# Side-chain swaps in an antibody Fv modeled against an Ilumatobacter ABM domain

The target was an ABM domain-containing protein from Ilumatobacter, or possibly one domain of it. Its site spanned helices and strands, with hydrophobic side chains lying among charged and polar ones. All structures and outcomes were computed rather than measured, so every effect on binding is a prediction.

Target sequence: MTLMLAHEDYVQRGRRNYGQIMLIVAGSIITESGGREPFFNAVQPMVSATREEPGCHEYAFTPDPTDDNRVLLYELWEDQAALDRHFSSAHMADWQEKRKCLAIARASIKKYTISSVADLG

Starting Fv sequence: VH: QVQLVQSGAEVKKPGSSVKVSCKASGGSSRDYTISWVRQAPGQGLEWMGGIILYYGIANYAQKFQGRVTITADESTSTAYMELSSLRSEDTAVYYCARTSDDDDGTPYFQVWGQGTMVTVSS VL: QSVLTQPPSVSGAPGQRVTISCTGGNSNSVRDEGFHWYQQLPGAAPKLLIYGNDKRASGVPDRFSGSQSGTSASLAITGLQADDEADYYCQSDNDRTASRFFGGGTQLTVL

Backbone model:
């Protein structure tokens, strides 16, 4: 007859858990008039490579449907070390060269340290 | 601890340009901004613009749009502010400033350079 | 554009409490991150005191405190000391224009 077994105590890698500080990087980038389509064309290889990085849980640049010059940015990172590796990656270096030719007017981007998560669906 | 060291004082003629450097040393995090703030003699602080270092995107105060250029060289940890078409009203101390390097969320200008005096005289 | 209005000067005696106000204009929105405060001693670069309305920067003693109500913010200094004599600036931000702006500054005199 099997008695109650010992509790499982392993933590799944990449899952949000207590004691691990996950990060959101989010905000917007404003292009000059007509600059949004070239921005999306140039950024796609970097986005594809970034989504393959260990510790990248979300990485998205999307158009604002009500402002033709506005790009919305949303990133979810496992920790600061993952974000630092991203900034040192070859695909980020390639994108920073491509970015110099884009008509970017300004940006407002913040890093948020997640203190809690509630599942809404 | 992060320190910001700026280039030395400059005397310029009206109509010329000035380029001030700001070198960061110490610190480990690379996801920060560097801002430029000026202060004319006897007057208050005025934000000119800043650069989001790893995205390479500069933001400018409307007043300086078209006259100021902010860049960075990540290989030397140095930011630059260039102000063109100088006028006597541009005589000021120019500061660079950045967020703290720690993770506690001190998100504003905690680290300041020593300031660079730029004098524009005819 | 946001306009931040501060009194040009305030004064207090050693040991007393002073407050410095910062009022945002109603023509611009104040960022969700609130108001920030800097001290500038004579001849020195500014120093961050308070961020996010009421959070003290590292190393700032708890006799400095901040608060916010509506479009206004306040810096309070208790136990006033002679070396608190300085200029004090509030600051806020505008995310949509990616702009930052300072108040005009308040000169604190310790009598």
């Amino acid at each position: 007859m099997t008695l109650m077994l010992a509790h499982e105590d392993y933590v799944q890698r990449g899952r949000r858990n207590y004691g691990q500080i996950m990060l959101i990087v989010a905000g917007s980038i404003i292009t000059e008039s007509g600059g949004r389509e070239p921005f999306f064309n140039a950024v796609q290889p970097m986005v594809s490579a970034t989504r393959e990085e260990p510790g990248c849980h979300e990485y998205a640049f999307t158009p604002d449907p009500t402002d033709d010059n506005r790009v919305l940015l949303y990133e979810l990172w496992e920790d600061q070390a993952a974000l630092d590796r991203h900034f040192s990656s070859a695909h980020m270096a390639d994108w920073q060269e491509k970015r110099k030719c884009l008509a970017i007017a300004r940006a407002s981007i913040k890093k948020y340290t997640i203190s809690s998560v509630a599942d809404l669906g | 601890q992060v320190q910001l060291v700026q280039s030395g004082a400059e005397v310029k003629k009206p109509g010329s340009s000035v380029k001030v450097s700001c070198k960061a040393s110490g610190g480990s995090s690379r996801d920060y901004t560097i801002s430029w703030v000026r202060q004319a003699p006897g007057q208050g602080l005025e934000w000119m613009g800043g650069i989001i270092l790893y995205y390479g995107i500069a933001n400018y105060a409307q007043k300086f749009q078209g006259r100021v250029t902010i860049t960075a060289d990540e290989s030397t940890s140095t930011a630059y502010m260039e102000l063109s078409s100088l006028r006597s009203e541009d005589t000021a101390v120019y500061y660079c400033a950045r967020t703290s390097d720690d993770d506690d969320g001190t998100p504003y200008f905690q680290v300041w350079g020593q300031g660079t005096m730029v004098t524009v005289s005819s | 554009q946001s306009v931040l209005t501060q009194p040009p000067s305030v004064s207090g005696a050693p040991g007393q409490r002073v407050t410095i106000s910062c009022t945002g204009g109603n023509s611009n929105s104040v960022r969700d991150e609130g108001f920030h405060w800097y001290q500038q001693l004579p001849g020195a670069a500014p120093k961050l005191l308070i961020y996010g309305n009421d959070k003290r920067a590292s190393g700032v003693p708890d006799r400095f405190s901040g608060s916010q109500s509506g479009t206004s913010a306040s810096l309070a200094i208790t136990g006033l000391q002679a070396d608190d004599e300085a200029d004090y600036y509030c600051q806020s931000d505008n995310d949509r224009t990616a702009s930052r702006f300072f108040g005009g500054g308040t000169q604190l005199t310790v009598l």

Residues are numbered sequentially along each chain, not by an antibody numbering scheme. Each variant was built on and compared with the baseline, the best design up to that point.

1. Heavy-chain Tyr54Arg and Ala58Tyr were made together in CDR-H2. Tyr54 had rested against target Phe87, with its backbone hydrogen-bonded to target Gln96, while Ala58 only grazed target Ala105 and Arg106. The pair gave a predicted loss and was dropped. Arg54 kept both interactions and Tyr58 remained peripheral, but the pose shifted, and heavy-chain Asp31 and Ile57 lost their packing with target Lys111 and Ile104, respectively. Arginine may suit Phe87 less well than an aromatic ring does, though neither swap was tested alone.

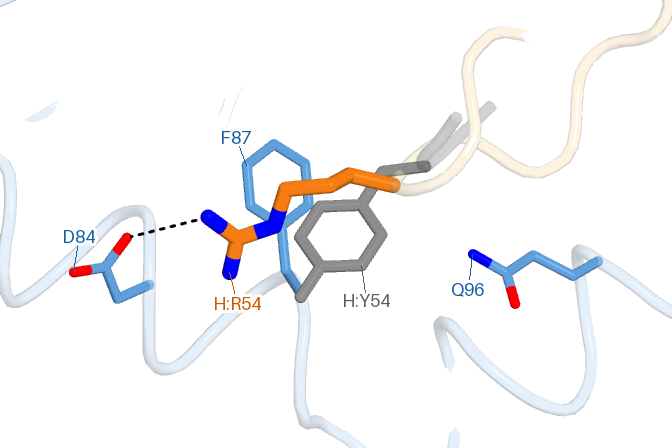
Heavy-chain Tyr54Arg near target Asp84, Phe87 and Gln96, with the old side chain in gray, the new one in orange and target residues in blue. Here and below, any dashes link polar atoms that lie close in one sampled model; the text follows the consensus of the predictions, so the two can differ.

2. Heavy-chain Ile57Tyr changed a CDR-H2 residue that lay against target Ile29, Ile104, Arg106 and Ala107. The swap was predicted to boost binding and entered the baseline. Tyrosine gave up Arg106, kept the other contacts and reached target Arg99 and Ile109. Its longer, flat side chain probably covered this largely hydrophobic patch more fully.

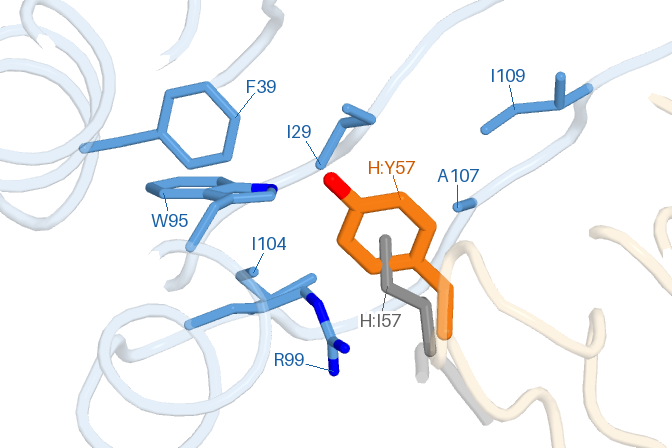
Heavy-chain Ile57Tyr among target Ile29, Arg99, Ile104, Ala107 and Ile109.

3. Heavy-chain Ile52Met was combined with Tyr57Trp. Ile52, also in CDR-H2, had touched target Ile109, and Tyr57 had occupied the patch just described. This variant was expected to be a weaker binder and was set aside. Met52 added target Ala107, and Trp57 added target Phe39, so broader contact did not mean a better fit. Crowding by the indole or the flexibility of methionine could have been responsible.

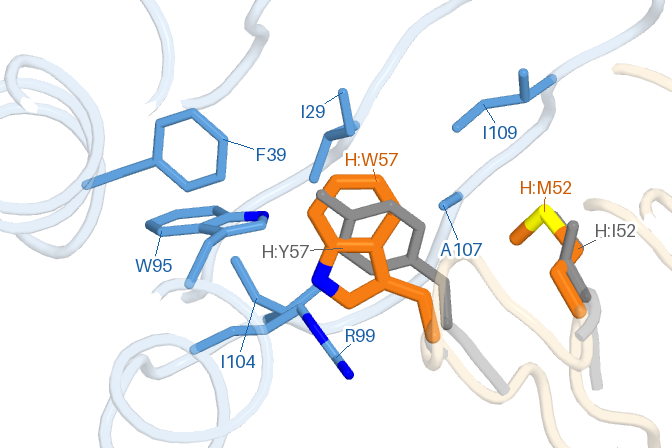
Heavy-chain Tyr57Trp and Ile52Met with target Ile29, Phe39, Arg99, Ala107 and Ile109.

4. Heavy-chain Ala58Val was paired with light-chain Arg96Lys in CDR-L3. Both original residues sat at the rim, Ala58 brushing target Ala105 and Arg106, and Arg96 brushing the same arginine. The combination was computed to be favorable, and both swaps were carried forward. The new side chains were just as marginal, and heavy-chain Tyr55 lost its packing with target Ile109. The contacts did not explain the gain, and neither swap could be credited separately.

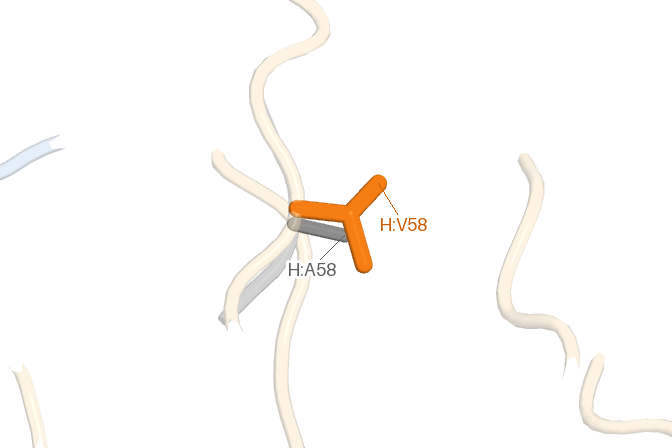
Heavy-chain Ala58Val, with no target residue close enough to draw.

5. Heavy-chain Tyr55Leu replaced a CDR-H2 ring that lay against target Glu75 and Phe87 and hydrogen-bonded to Glu75, while its backbone bonded to target Arg99. The swap was predicted to be harmful and was not kept. Leucine retained Phe87 and the backbone bond and touched target Ile109, but it had no hydroxyl for Glu75, a likely cause of the loss. A salt bridge between light-chain Glu33 and target Lys110 also disappeared.

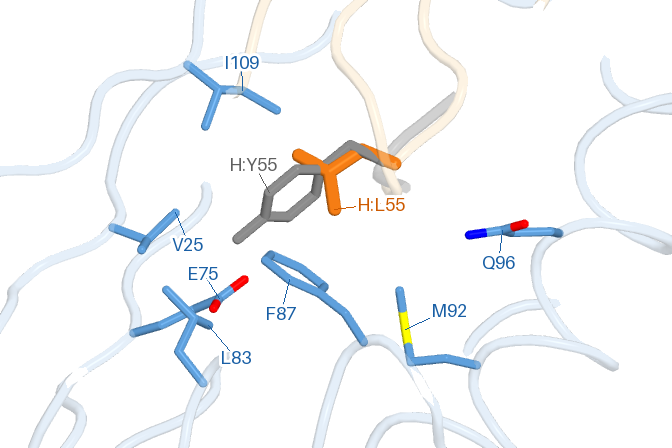
Heavy-chain Tyr55Leu near target Glu75, Phe87 and Ile109.

6. Heavy-chain Tyr54Trp was introduced with Gly105Ala in CDR-H3. Tyr54 had contacted target Phe87 and, through its backbone, Gln96, whereas Gly105 scarcely met target Lys110. A large predicted loss followed, and the baseline stood. The complex could not be modeled with confidence, leaving no new contacts to interpret. The indole may have been too bulky, or the loop may have needed glycine's flexibility.

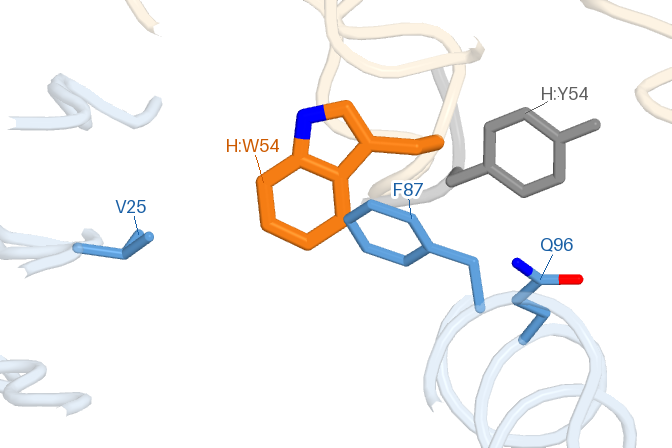
Heavy-chain Tyr54Trp, laid onto the baseline's pose, beside target Val25, Phe87 and Gln96.

7. Heavy-chain Tyr57Ile restored the starting residue where tyrosine had spanned target Ile29, Arg99, Ile104, Ala107 and Ile109. The reversal was predicted to diminish binding, so tyrosine stayed. Isoleucine regained target Arg106 but no longer reached Arg99 or Ile109. Among several rearrangements elsewhere, heavy-chain Tyr55 lost its packing with target Phe87. The result agreed with variant 2 and supported the inference that tyrosine filled this patch better.

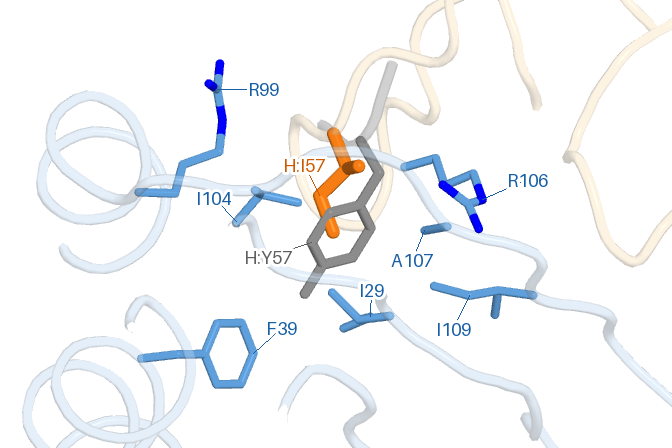
Heavy-chain Tyr57Ile among target Ile29, Arg99, Ile104, Arg106, Ala107 and Ile109.

8. Heavy-chain Tyr55Phe removed only the hydroxyl from the residue that contacted target Glu75 and Phe87. This was computed to be unfavorable and was discarded. Phenylalanine packed with target Val25, Phe87 and Ile109 and kept the backbone bond to Arg99, but lost Glu75. Because the ring was preserved, this comparison was the clearest sign that donating a hydrogen bond to the carboxylate mattered.

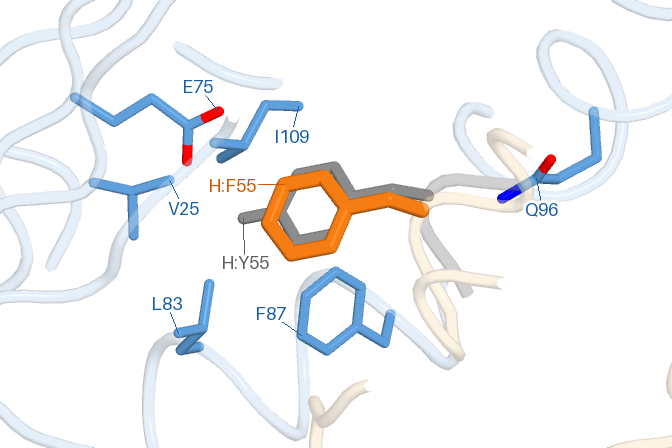
Heavy-chain Tyr55Phe near target Val25, Glu75, Phe87 and Ile109.

9. Heavy-chain Asp101Gln removed a negative charge from a CDR-H3 position that had no consistent contact with the target. The swap was predicted to be harmless but offered no advantage, and the baseline was unchanged. Glutamine made no lasting contact either, which probably explained the indifference.

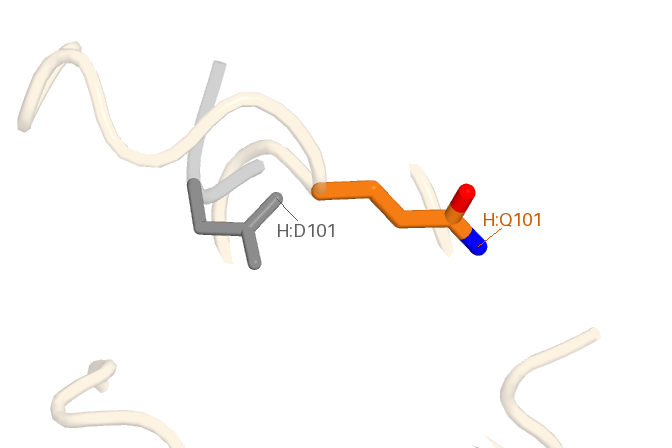
Heavy-chain Asp101Gln, with no target residue within drawing range.

10. Heavy-chain Arg30Leu altered a CDR-H1 residue that leaned on target Asp84 and hydrogen-bonded to target Ser88. Predicted binding was essentially unchanged, and arginine was retained. Leucine still packed with Asp84 and bonded to it through the backbone. The Ser88 bond was lost, as was one between light-chain Asp95 and target Ser108. Those bonds may have contributed little, or the new one may have compensated.

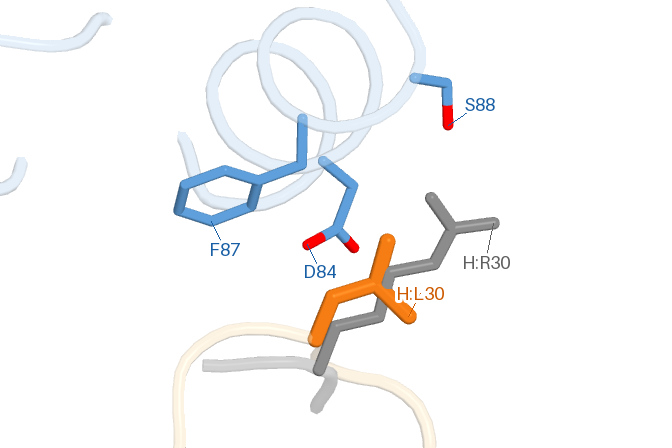
Heavy-chain Arg30Leu beside target Asp84, Phe87 and Ser88.

11. Heavy-chain Tyr55Lys put a flexible, positively charged side chain in place of the ring that contacted target Glu75 and Phe87. The variant was expected to be a much weaker binder and was rejected. No reliable pose emerged. Although lysine could in principle pair with glutamate, it probably could not replace the ring's packing, and partly burying its charge may have been costly.

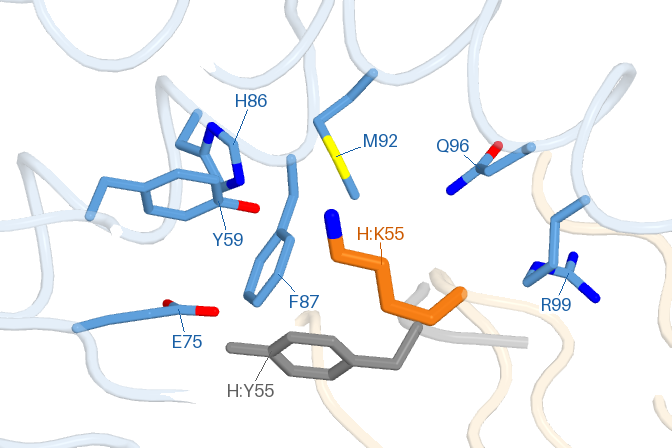
Heavy-chain Tyr55Lys, laid onto the baseline's pose, near target Glu75, Phe87, Met92 and Arg99.

12. Heavy-chain Ile34Leu changed a CDR-H1 residue that did not regularly touch the target. It produced a predicted gain and became part of the baseline. Leucine also stayed out of the interface, but the pose shifted. Heavy-chain Arg30 traded its bond to target Ser88 for a salt bridge with target Asp84, and heavy-chain Tyr55 gained packing with target Val25 and a backbone bond to target Gln96. Heavy-chain Asp31 lost a hydrogen bond to target Gln80 but also escaped the like charge of Asp84. The benefit was probably indirect, arising from how the loops were seated.

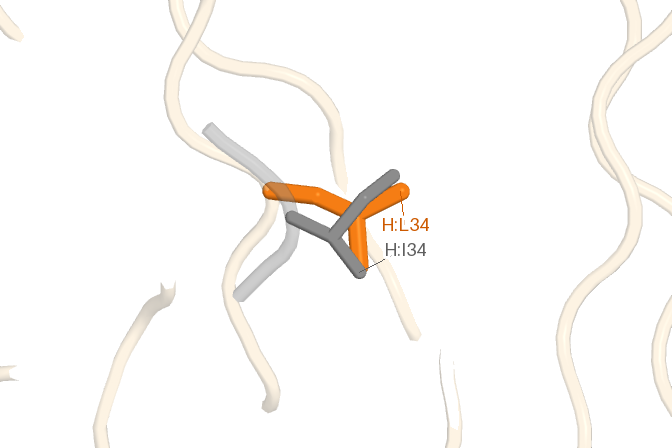
Heavy-chain Ile34Leu, with no target residue near enough to be shown.

13. Heavy-chain Gly56Ser added a side chain at a CDR-H2 position whose backbone hydrogen-bonded to target Arg99. It was predicted to diminish binding sharply, and glycine was kept. The bond survived, but the pose moved. Heavy-chain Ile52 and Tyr55 lost their packing with target Ile109 and Phe87, respectively, and the heavy-chain Arg30 salt bridge broke. The loop may have required a backbone conformation or close approach that glycine allows most readily.

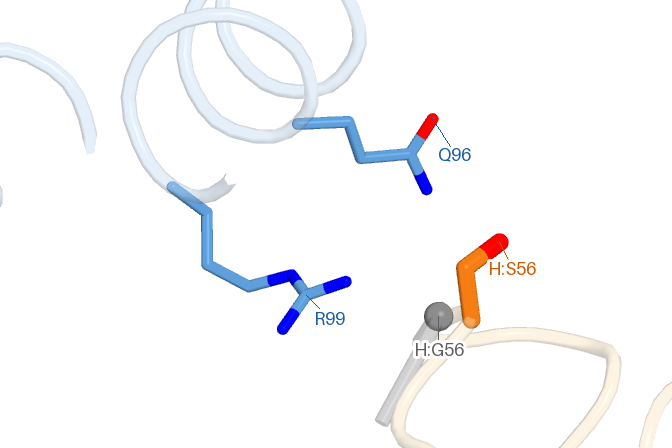
Heavy-chain Gly56Ser next to target Gln96 and Arg99.

14. Heavy-chain Tyr55Ala truncated the residue that now packed with target Val25 and Phe87, hydrogen-bonded to Glu75 and bonded through its backbone to Gln96. The swap was computed to be strongly unfavorable and was not adopted. Alanine made only a backbone bond to target Arg99. In a shifted pose, heavy-chain Tyr54 took over Val25 and Glu75 and touched target Leu83, but lost its own bond to Gln96, and the heavy-chain Arg30 salt bridge disappeared. The neighboring tyrosine apparently could not make up for the missing one.

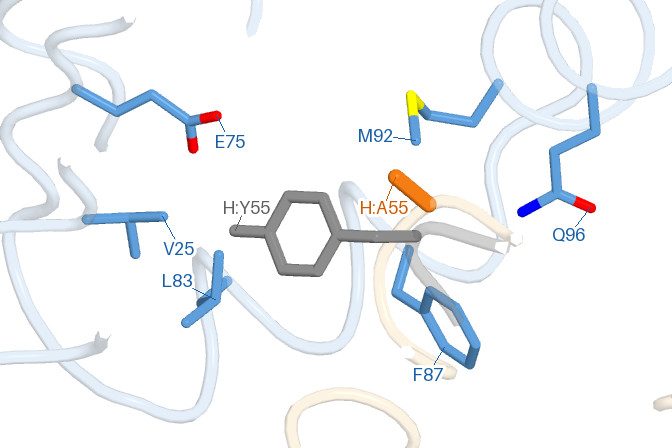
Heavy-chain Tyr55Ala near target Val25, Glu75, Leu83, Phe87 and Gln96.

The best design was variant 12, which carried heavy-chain Ile34Leu, Ile57Tyr and Ala58Val and light-chain Arg96Lys. It was expected to be a much stronger binder than the starting Fv, and its interface was modeled with confidence.

Final Fv sequence: VH: QVQLVQSGAEVKKPGSSVKVSCKASGGSSRDYTLSWVRQAPGQGLEWMGGIILYYGYVNYAQKFQGRVTITADESTSTAYMELSSLRSEDTAVYYCARTSDDDDGTPYFQVWGQGTMVTVSS VL: QSVLTQPPSVSGAPGQRVTISCTGGNSNSVRDEGFHWYQQLPGAAPKLLIYGNDKRASGVPDRFSGSQSGTSASLAITGLQADDEADYYCQSDNDKTASRFFGGGTQLTVL

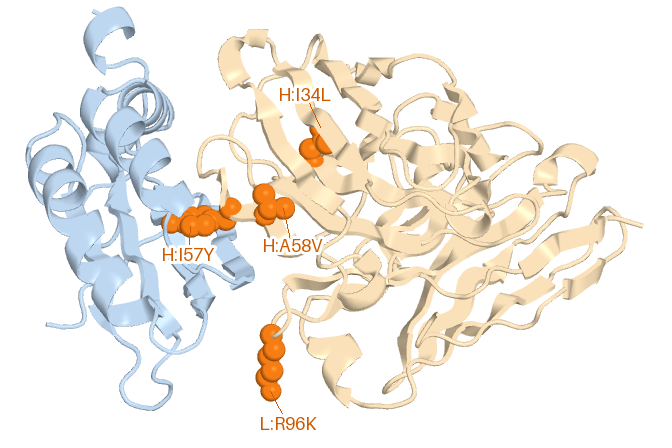
The whole final complex, with the target in pale blue, the Fv in pale orange and side chains that differ from the start as orange spheres.

Overall, the predictions favored an interface carried by heavy-chain CDR-H2. Position 55 called for tyrosine, apparently for both its ring against target Val25 and Phe87 and its hydroxyl toward Glu75. Position 56 favored glycine, and position 57 favored tyrosine over isoleucine across target Ile29, Arg99, Ile104, Ala107 and Ile109. Heavy-chain Ile52 and Tyr54 added hydrophobic packing, and Asn59 bonded to the backbone of target Ala107, while leucine was preferred at heavy-chain position 34, away from the interface. Around this core, heavy-chain Arg30 and light-chain Asp32 formed salt bridges with target Asp84 and Lys110, respectively, and light-chain Lys96 and Ala98 met target Arg106.

The predictions argued against replacing heavy-chain Tyr55, especially with lysine or alanine, and against even a small side chain such as serine at position 56. They also discouraged heavy-chain Met52, Arg54, Trp54, Trp57, Tyr58 and Ala105, though less certainly, because each was tested only as part of a pair.